# Tuning a minibinder against a Pseudomonas heme oxygenase

The target is a biliverdin-producing heme oxygenase from Pseudomonas, or possibly one domain of it. The site is mostly helical, with adjoining loops, and mixes hydrophobic and charged side chains. The binder has 65 residues and three helices.

Target sequence: MLRIATAVQHKRLEARLPLTHPQLDQATYKRIIEAYYGFHAPLQRRIEGFLGAEGANPQRQKIPALLKDLHALGLTAEQIAALPVCCELPTLDSHARLLGVMYVMEGATLGGQVLRRIIADRLAIGPDNGGEFLDVYGRDTGRLWKDFLKELAASDHPDYNQQTVDAACATFSCFEGWLEGTGVLL

Starting binder: GSNLTKEDLEFLDELAEYVASVARMFKREGADPKYLENAIQGAVGYMSDEEEAELRRLIDEKAKQ

Structure prediction before any mutation:
């Protein structure tokens, strides 16, 4: 259901991101990581606001890896604090919508396993010089995705499934729209 | 027979599709075959031997299309 409903948006966004492009350079990679931070930071704050202080899963934290990468790519704390952030985020007012948002954000970690090797081979970027986010979960990537699929299946309910689909589609739309405005897309 | 769960198979299928897309890109570029093998090793991560074998089978199948 979710995979089919989001497939066109997912493939369109992947085709527009230059992460696999042979002409990708370190300057463009840096701008992509800046843009990723600009989307993920406010989205994570919204997720934490929805769940409350004890609700967020500490094993799914992505912001520390993005901050490590930004510092390694040469940004100071002041420069990071000044980065533009996304204001047009998906609606997040129910658990069903949270699952849709997470489907997009957690699913992206699977591609990171492949991308980290391509980026390492082409740009000599690894975890200590800008590549931590591409492998944010490391060896836990498969387990965390399978755990999420189990949570998704456990929450399967005809009254709420459309909200989950709508939130997943909105997350792709907001992310692509944000990346479009930053100028990193092909 | 396979000991892979439904979730295992969904995970492997998604990942194989992405790797196959990368394989087609590398073929268009005339890239050294080592780059595809390195990408596959990244995707394998800490998989079991059974998961890796199925992933590689799926990559080969999808890359022919």
């Amino acid at each position: 259901m979710l995979r089919i409903a989001t497939a066109v948006q997912h493939k369109r966004l992947e085709a527009r991101l230059p992460l696999t492009h042979p002409q990708l350079d370190q300057a463009t990679y840096k701008r992509i990581i800046e843009a990723y931070y600009g989307f993920h930071a406010p989205l994570q704050r919204r997720i934490e606001g929805f769940l409350g202080a004890e609700g967020a899963n500490p094993q799914r934290q992505k912001i520390p890896a993005l901050l490590k990468d930004l510092h390694a790519l040469g940004l100071t704390a002041e420069q990071i604090a000044a980065l533009p952030v996304c204001c047009e985020l998906p609606t997040l007012d129910s658990h069903a919508r949270l699952l849709g948002v997470m489907y997009v954000m957690e699913g992206a970690t699977l591609g990171g396993q492949v991308l980290r090797r391509i980026i390492a081979d082409r740009l000599a970027i690894g975890p200590d010089n800008g590549g931590e986010f591409l492998d944010v979960y490391g060896r836990d990537t498969g387990r965390l995705w399978k755990d999420f699929l189990k949570e998704l299946a456990a929450s399967d309910h005809p009254d709420y499934n459309q909200q989950t689909v709508d939130a997943a589609c909105a997350t792709f739309s907001c992310f692509e729209g944000w990346l479009e405005g930053t100028g990193v897309l092909l | 027979g396979s000991n892979l769960t439904k979730e295992d198979l969904e995970f492997l299928d998604e990942l194989a599709e992405y790797v196959a897309s990368v394989a087609r890109m590398f073929k268009r570029e005339g890239a050294d075959p080592k780059y595809l093998e390195n990408a596959i090793q990244g995707a394998v991560g800490y998989m079991s031997d059974e998961e890796e074998a199925e992933l590689r089978r799926l990559i080969d199948e999808k890359a022919k299309q």

All structures and outcomes here come from computational prediction, and real binding may differ. Each variant is compared with the baseline, the best design up to that point.

## Variant 1

Q: After E14K, does predicted binding go down?

A: No, it stays about level, and the baseline stands. In helix 1, the binder's Glu14 forms a salt bridge with target Arg3. Lysine gives that up and packs against target Leu110 and Trp145, so its long hydrocarbon stem may offset the loss.

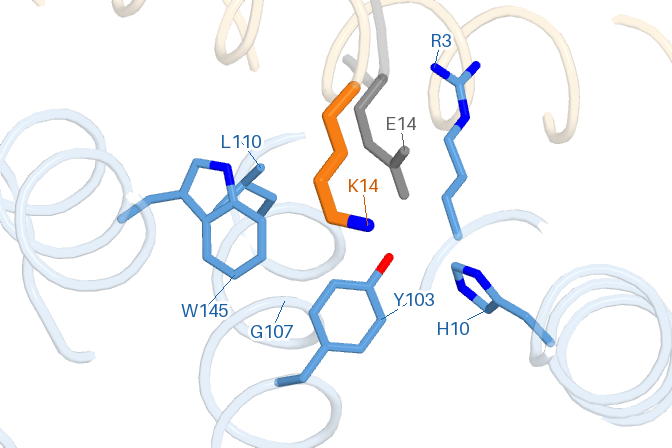
E14K beside target Arg3, Leu110 and Trp145, with the old side chain gray, the new one orange and target residues blue. Dashes in these pictures mark polar contacts in a single prediction; only those that persist from model to model count as bonds in the text.

## Variant 2

Q: True or false: Y35L changes predicted binding very little.

A: False; it improves, and Y35L joins the baseline. The binder's Tyr35, in helix 2, rests on target Asp121, while leucine reaches Arg122 as well. The compact side chain probably fits better against the carbon portions of these charged residues.

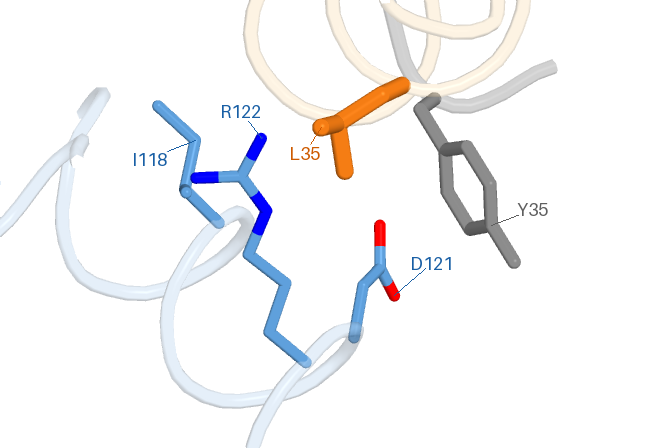
Y35L with target Ile118, Asp121 and Arg122.

## Variant 3

Q: Is E7I/F26Q/A39R/A43D an improvement in predicted binding?

A: No, it is a regression and is dropped. In helix 1, Ile7 adds target Leu149 to its neighbors, and Gln26 puts a polar group against target Ile118. In helix 2, Arg39 leaves target Val114 and Ile118 for Arg117, while Asp43 forms salt bridges with target Arg116 and Arg117. Lost hydrophobic packing may outweigh the new charge pairs, but no single substitution can be blamed.

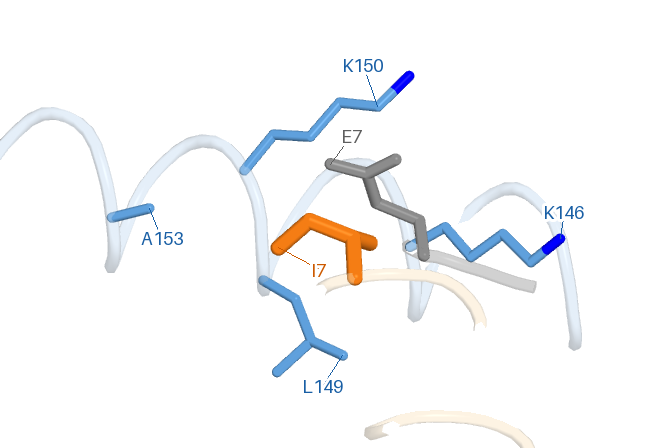
E7I with target Lys146, Leu149, Lys150 and Ala153.

## Variant 4

Q: Would E10K/L15Y/V22T/A31L likely compromise the binder's modelled hold?

A: Yes, severely, and the baseline stays. Beforehand, binder Val22 lies against target Thr20, while Glu10, Leu15 and the loop residue Ala31 only graze the target. The variant cannot be placed reliably, so its contacts offer no explanation.

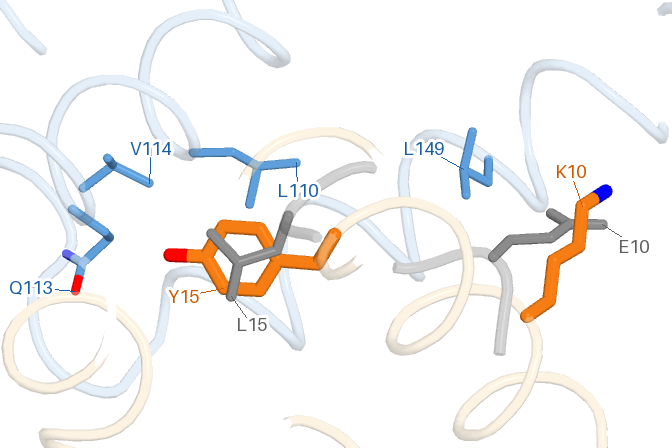
L15Y and E10K with target Leu110, Gln113, Val114 and Leu149.

## Variant 5

Q: Does V22I/M25T/L35H/N38R improve the predicted fit at the interface?

A: No, predicted binding worsens greatly, and the set is discarded. Binder Ile22 gains target Val114 and Ile118, and Arg38 turns a hydrogen bond with target Asp121 into a salt bridge. However, Thr25 makes no lasting contact, and His35 loses most of leucine's packing on target Asp121 and Arg122. That last loss is a plausible contributor, given variant 2.

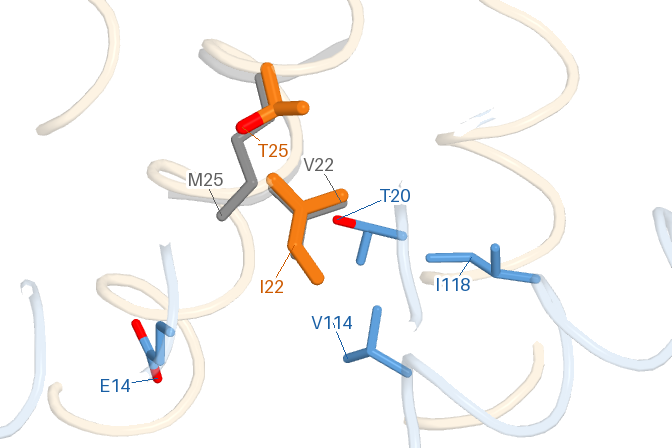
V22I and M25T with target Glu14, Thr20, Val114 and Ile118.

## Variant 6

Q: What is the predicted effect of G1S/F11L/E14F/A39I on binding?

A: Negative, and strongly so; none is kept. Binder Leu11 retains phenylalanine's contacts with target Leu110, Gly142 and Trp145 but loses Lys146. Phe14 trades target Arg3 for His10. Ile39 meets the same residues as alanine, and Ser1 stays off the interface. A smaller residue at 11 and bulkier ones at 14 and 39 are all possible causes.

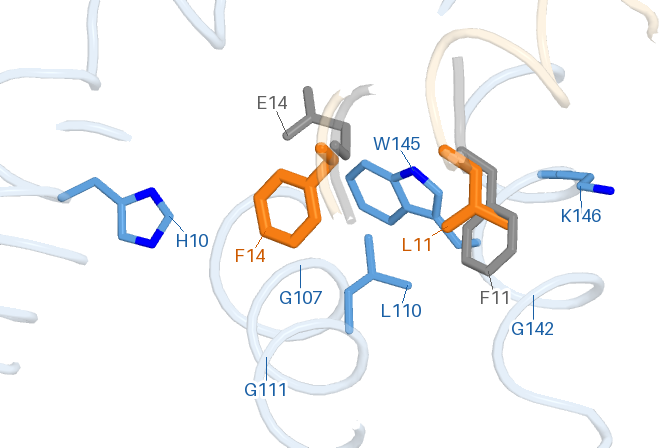
F11L and E14F with target His10, Leu110, Gly142, Trp145 and Lys146.

## Variant 7

Q: After F11W, does predicted binding go down?

A: No, it goes up, and F11W is carried forward. In helix 1, tryptophan keeps target Leu110 and Trp145 while losing Gly142 and Lys146, and binder Glu14 gains a hydrogen bond to target His10. The broader ring may cover the hydrophobic patch better, though the contacts alone do not establish this.

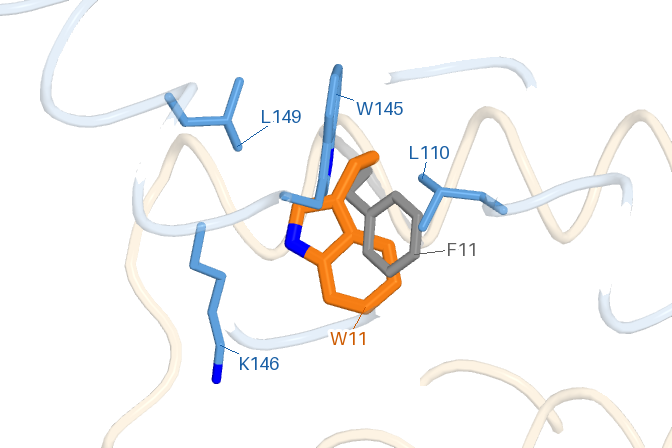
F11W with target Leu110, Trp145, Lys146 and Leu149, the old binder laid onto the new pose.

## Variant 8

Q: True or false: A43V makes little difference to predicted binding.

A: False; it deteriorates, so the baseline keeps alanine. In helix 2, valine turns a glancing touch on target Gln113 and Val114 into real packing. Yet helix 1 loses the hydrogen bond from binder Glu14 to target His10 and the contact of Asp13 with target Arg3. The local gain seems to carry a cost elsewhere in this background.

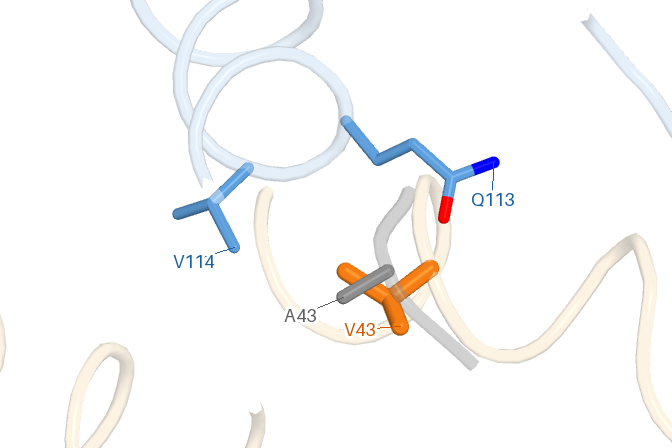
A43V with target Gln113 and Val114.

## Variant 9

Q: Does A39W represent an improvement in predicted binding?

A: No, it is a large regression and is rejected. Binder Ala39 sits against target Ile118, and with tryptophan there the model finds no convincing arrangement. The likely reason is too little room beneath helix 2.

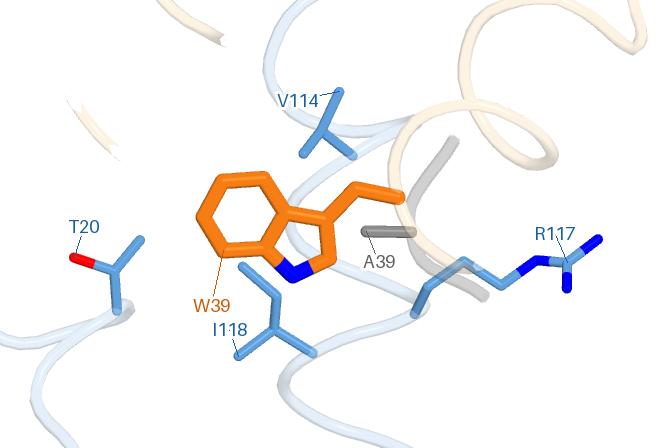
A39W with target Thr20, Val114, Arg117 and Ile118.

## Variant 10

Q: Is A39R expected to compromise the binder's hold?

A: Yes, badly, so Ala39 stays. Again the binder's placement becomes uncertain. Arginine replaces alanine's small contact on target Ile118 with bulk and positive charge near target Arg117. It does find a position in variant 3, among other substitutions, but that design also falls behind.

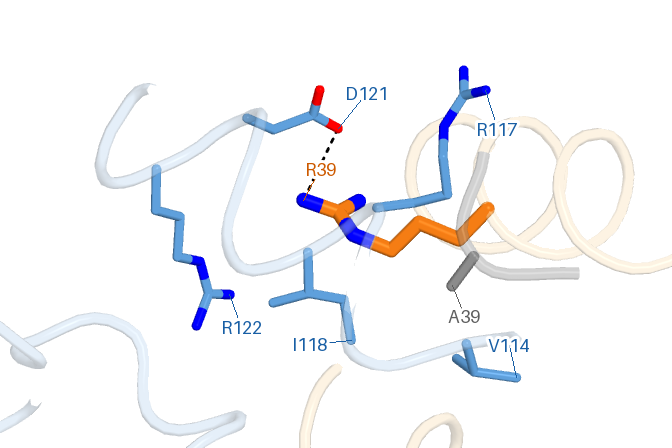
A39R with target Val114, Arg117, Ile118, Asp121 and Arg122.

## Variant 11

Q: Does E14Y improve modelled complementarity with the target?

A: No, predicted binding worsens, and the baseline is unchanged. Binder Tyr14 preserves the hydrogen bond to target His10 and adds Leu110, but leaves Arg3. Since lysine is tolerated in variant 1, losing the acid is unlikely to be the whole story. A rigid ring may suit this spot less than a flexible chain, consistent with variant 6.

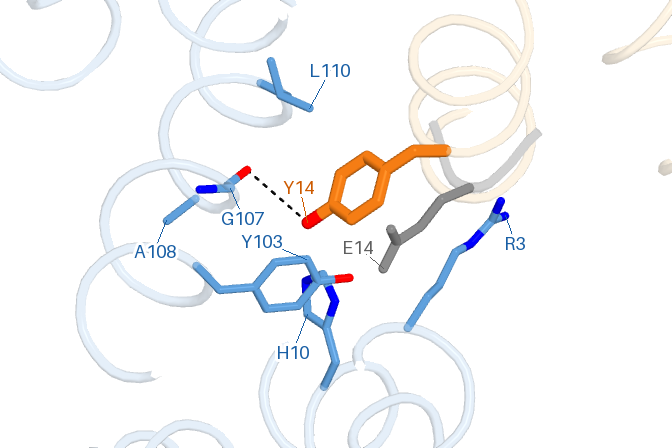
E14Y with target Arg3, His10, Tyr103 and Leu110.

## Variant 12

Q: How does E7W/L15V/M25N/A43V affect predicted binding?

A: Positively, and all four enter the baseline. Binder Glu7 hardly reaches target Leu149, whereas Trp7 spreads across Lys146, Leu149, Lys150 and Ala153. Val15 keeps target Leu110, Asn25 largely withdraws from Thr20 and His21, and Val43 meets Gln113 and Val114. Trp7 is an attractive explanation but is never tested alone. Because A43V loses on its own, its partners probably compensate for it or alter its effect.

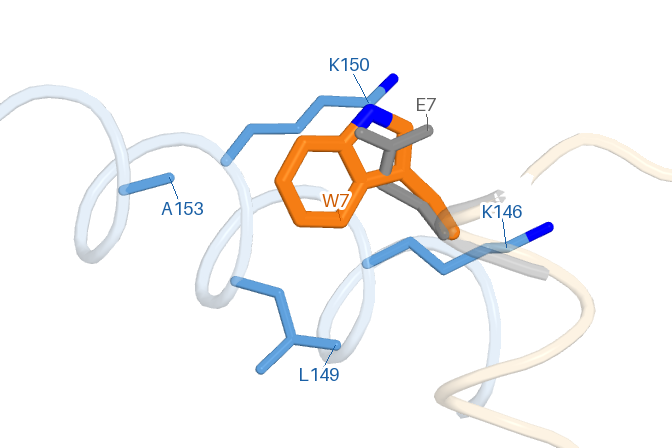
E7W with target Lys146, Leu149, Lys150 and Ala153, the old binder laid onto the new pose.

## Variant 13

Q: After Y18W/N25D/N38K/V43H, does predicted binding go down?

A: Yes, steeply, and the baseline remains. The substitutions disturb binder Tyr18 against target Glu14 and Gly111, Asn25 near Thr20, the hydrogen bond from Asn38 to Asp121, and Val43 against Gln113 and Val114. No dependable complex emerges, leaving the cause unresolved.

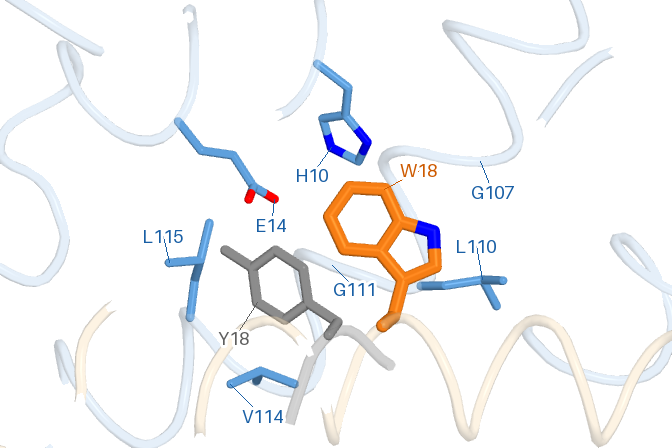
Y18W with target His10, Glu14, Gly111, Val114 and Leu115.

## Variant 14

Q: True or false: Y46E leaves predicted binding almost unchanged.

A: False; it weakens, and tyrosine stays. The binder's Tyr46, in helix 2, lies against target Gln113, Arg116, Asp135, Gly138 and Arg139 and hydrogen-bonds to Asp135. Glutamate retains only Arg139. Despite the nearby arginines, a negative charge apparently cannot replace the ring and its hydroxyl.

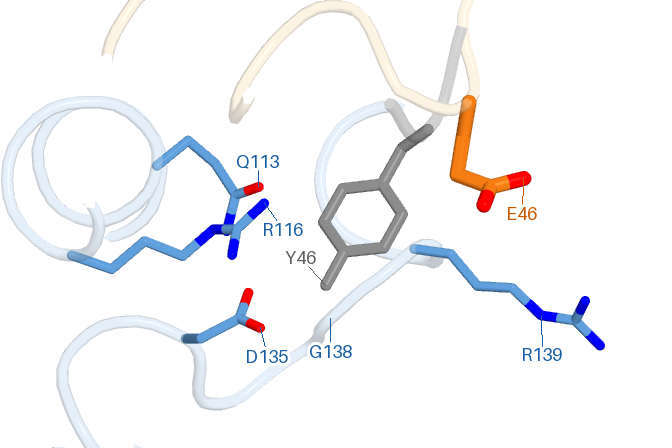
Y46E with target Gln113, Arg116, Asp135, Gly138 and Arg139.

## Variant 15

Q: Is Y18E/V43L an improvement in predicted binding?

A: Yes, and it becomes the baseline. In helix 1, Glu18 stays against target Gly111 and adds a hydrogen bond to His10, although it sits near the like-charged target Glu14. Leu43 keeps target Gln113 and Val114. Elsewhere, binder Val22 gains target Val114, and the Gly45 backbone hydrogen-bonds to target Arg139. Both helices may sit better, but the credit cannot be divided between the substitutions.

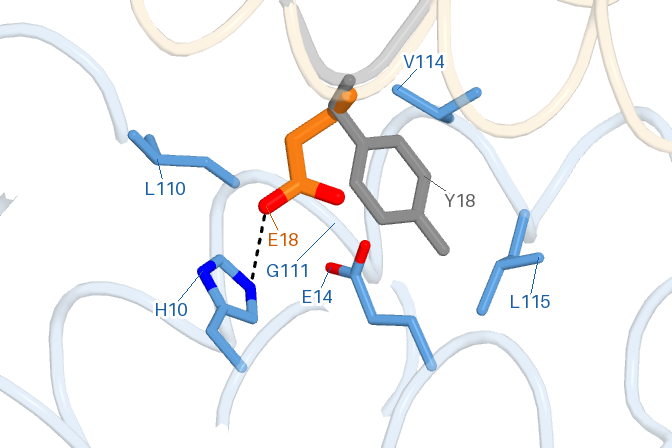
Y18E with target His10, Glu14, Gly111 and Val114.

## Variant 16

Q: Would W11L likely compromise the modelled hold?

A: Yes, so tryptophan is retained. Binder Leu11 touches the same target residues, Leu110, Gly142, Trp145 and Lys146, but with less surface. Helix 2 also loses the hydrogen bond from Asn38 to target Asp121 and the packing of Ala39 on Ile118. Together with variants 6 and 7, this suggests that a large ring at 11 helps seat the whole binder.

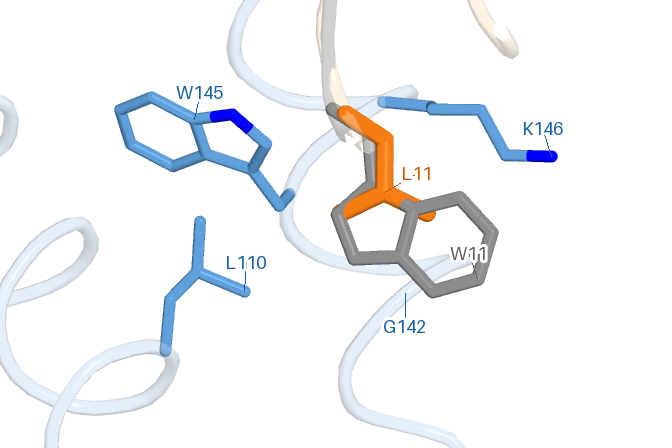
W11L with target Leu110, Gly142, Trp145 and Lys146.

## The resulting design

The best design is variant 15, which differs from the start by E7W/F11W/L15V/Y18E/M25N/Y35L/A43L. Its predicted binding is far better than the starting binder's, and its interface is modelled with confidence.

Final binder: GSNLTKWDLEWLDEVAEEVASVARNFKREGADPKLLENAIQGLVGYMSDEEEAELRRLIDEKAKQ

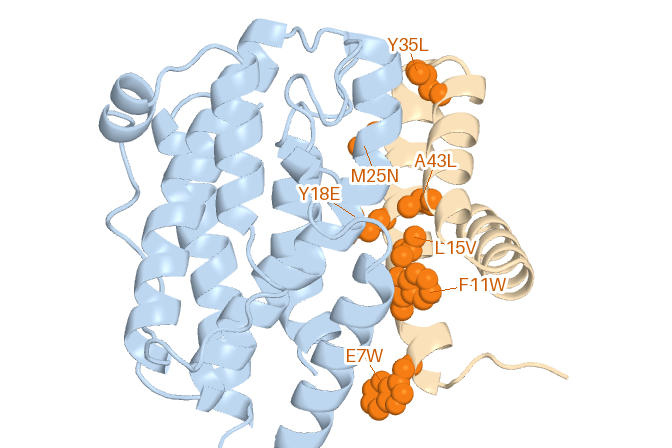
The final complex, with the target pale blue, the binder pale orange and side chains that differ from the start as orange spheres.

## What this target wants

On helix 1, the predictions favor a large aromatic at binder position 11, with tryptophan against target Leu110 and Trp145. On helix 2, they favor leucine at 35 against target Asp121 and Arg122, a small alanine at 39 against Ile118, and tyrosine at 46 beside Asp135 and Arg139. Single substitutions support each of these choices.

Binder Trp7 across target Leu149 and Lys150, Glu18 bonding to His10, and Leu43 against Gln113 and Val114 are favored only as parts of combinations. Binder Asp8, Asp13, Glu14 and Glu17 form salt bridges with the target's basic residues, although the charge at 14 appears dispensable.

The predictions argue against bulk at 39, aromatic rings at 14, and trading the rings at 11 and 46 for leucine and glutamate, respectively. Added salt bridges do not rescue variants that also give up packing, so the modelled interface seems to reward fit above charge.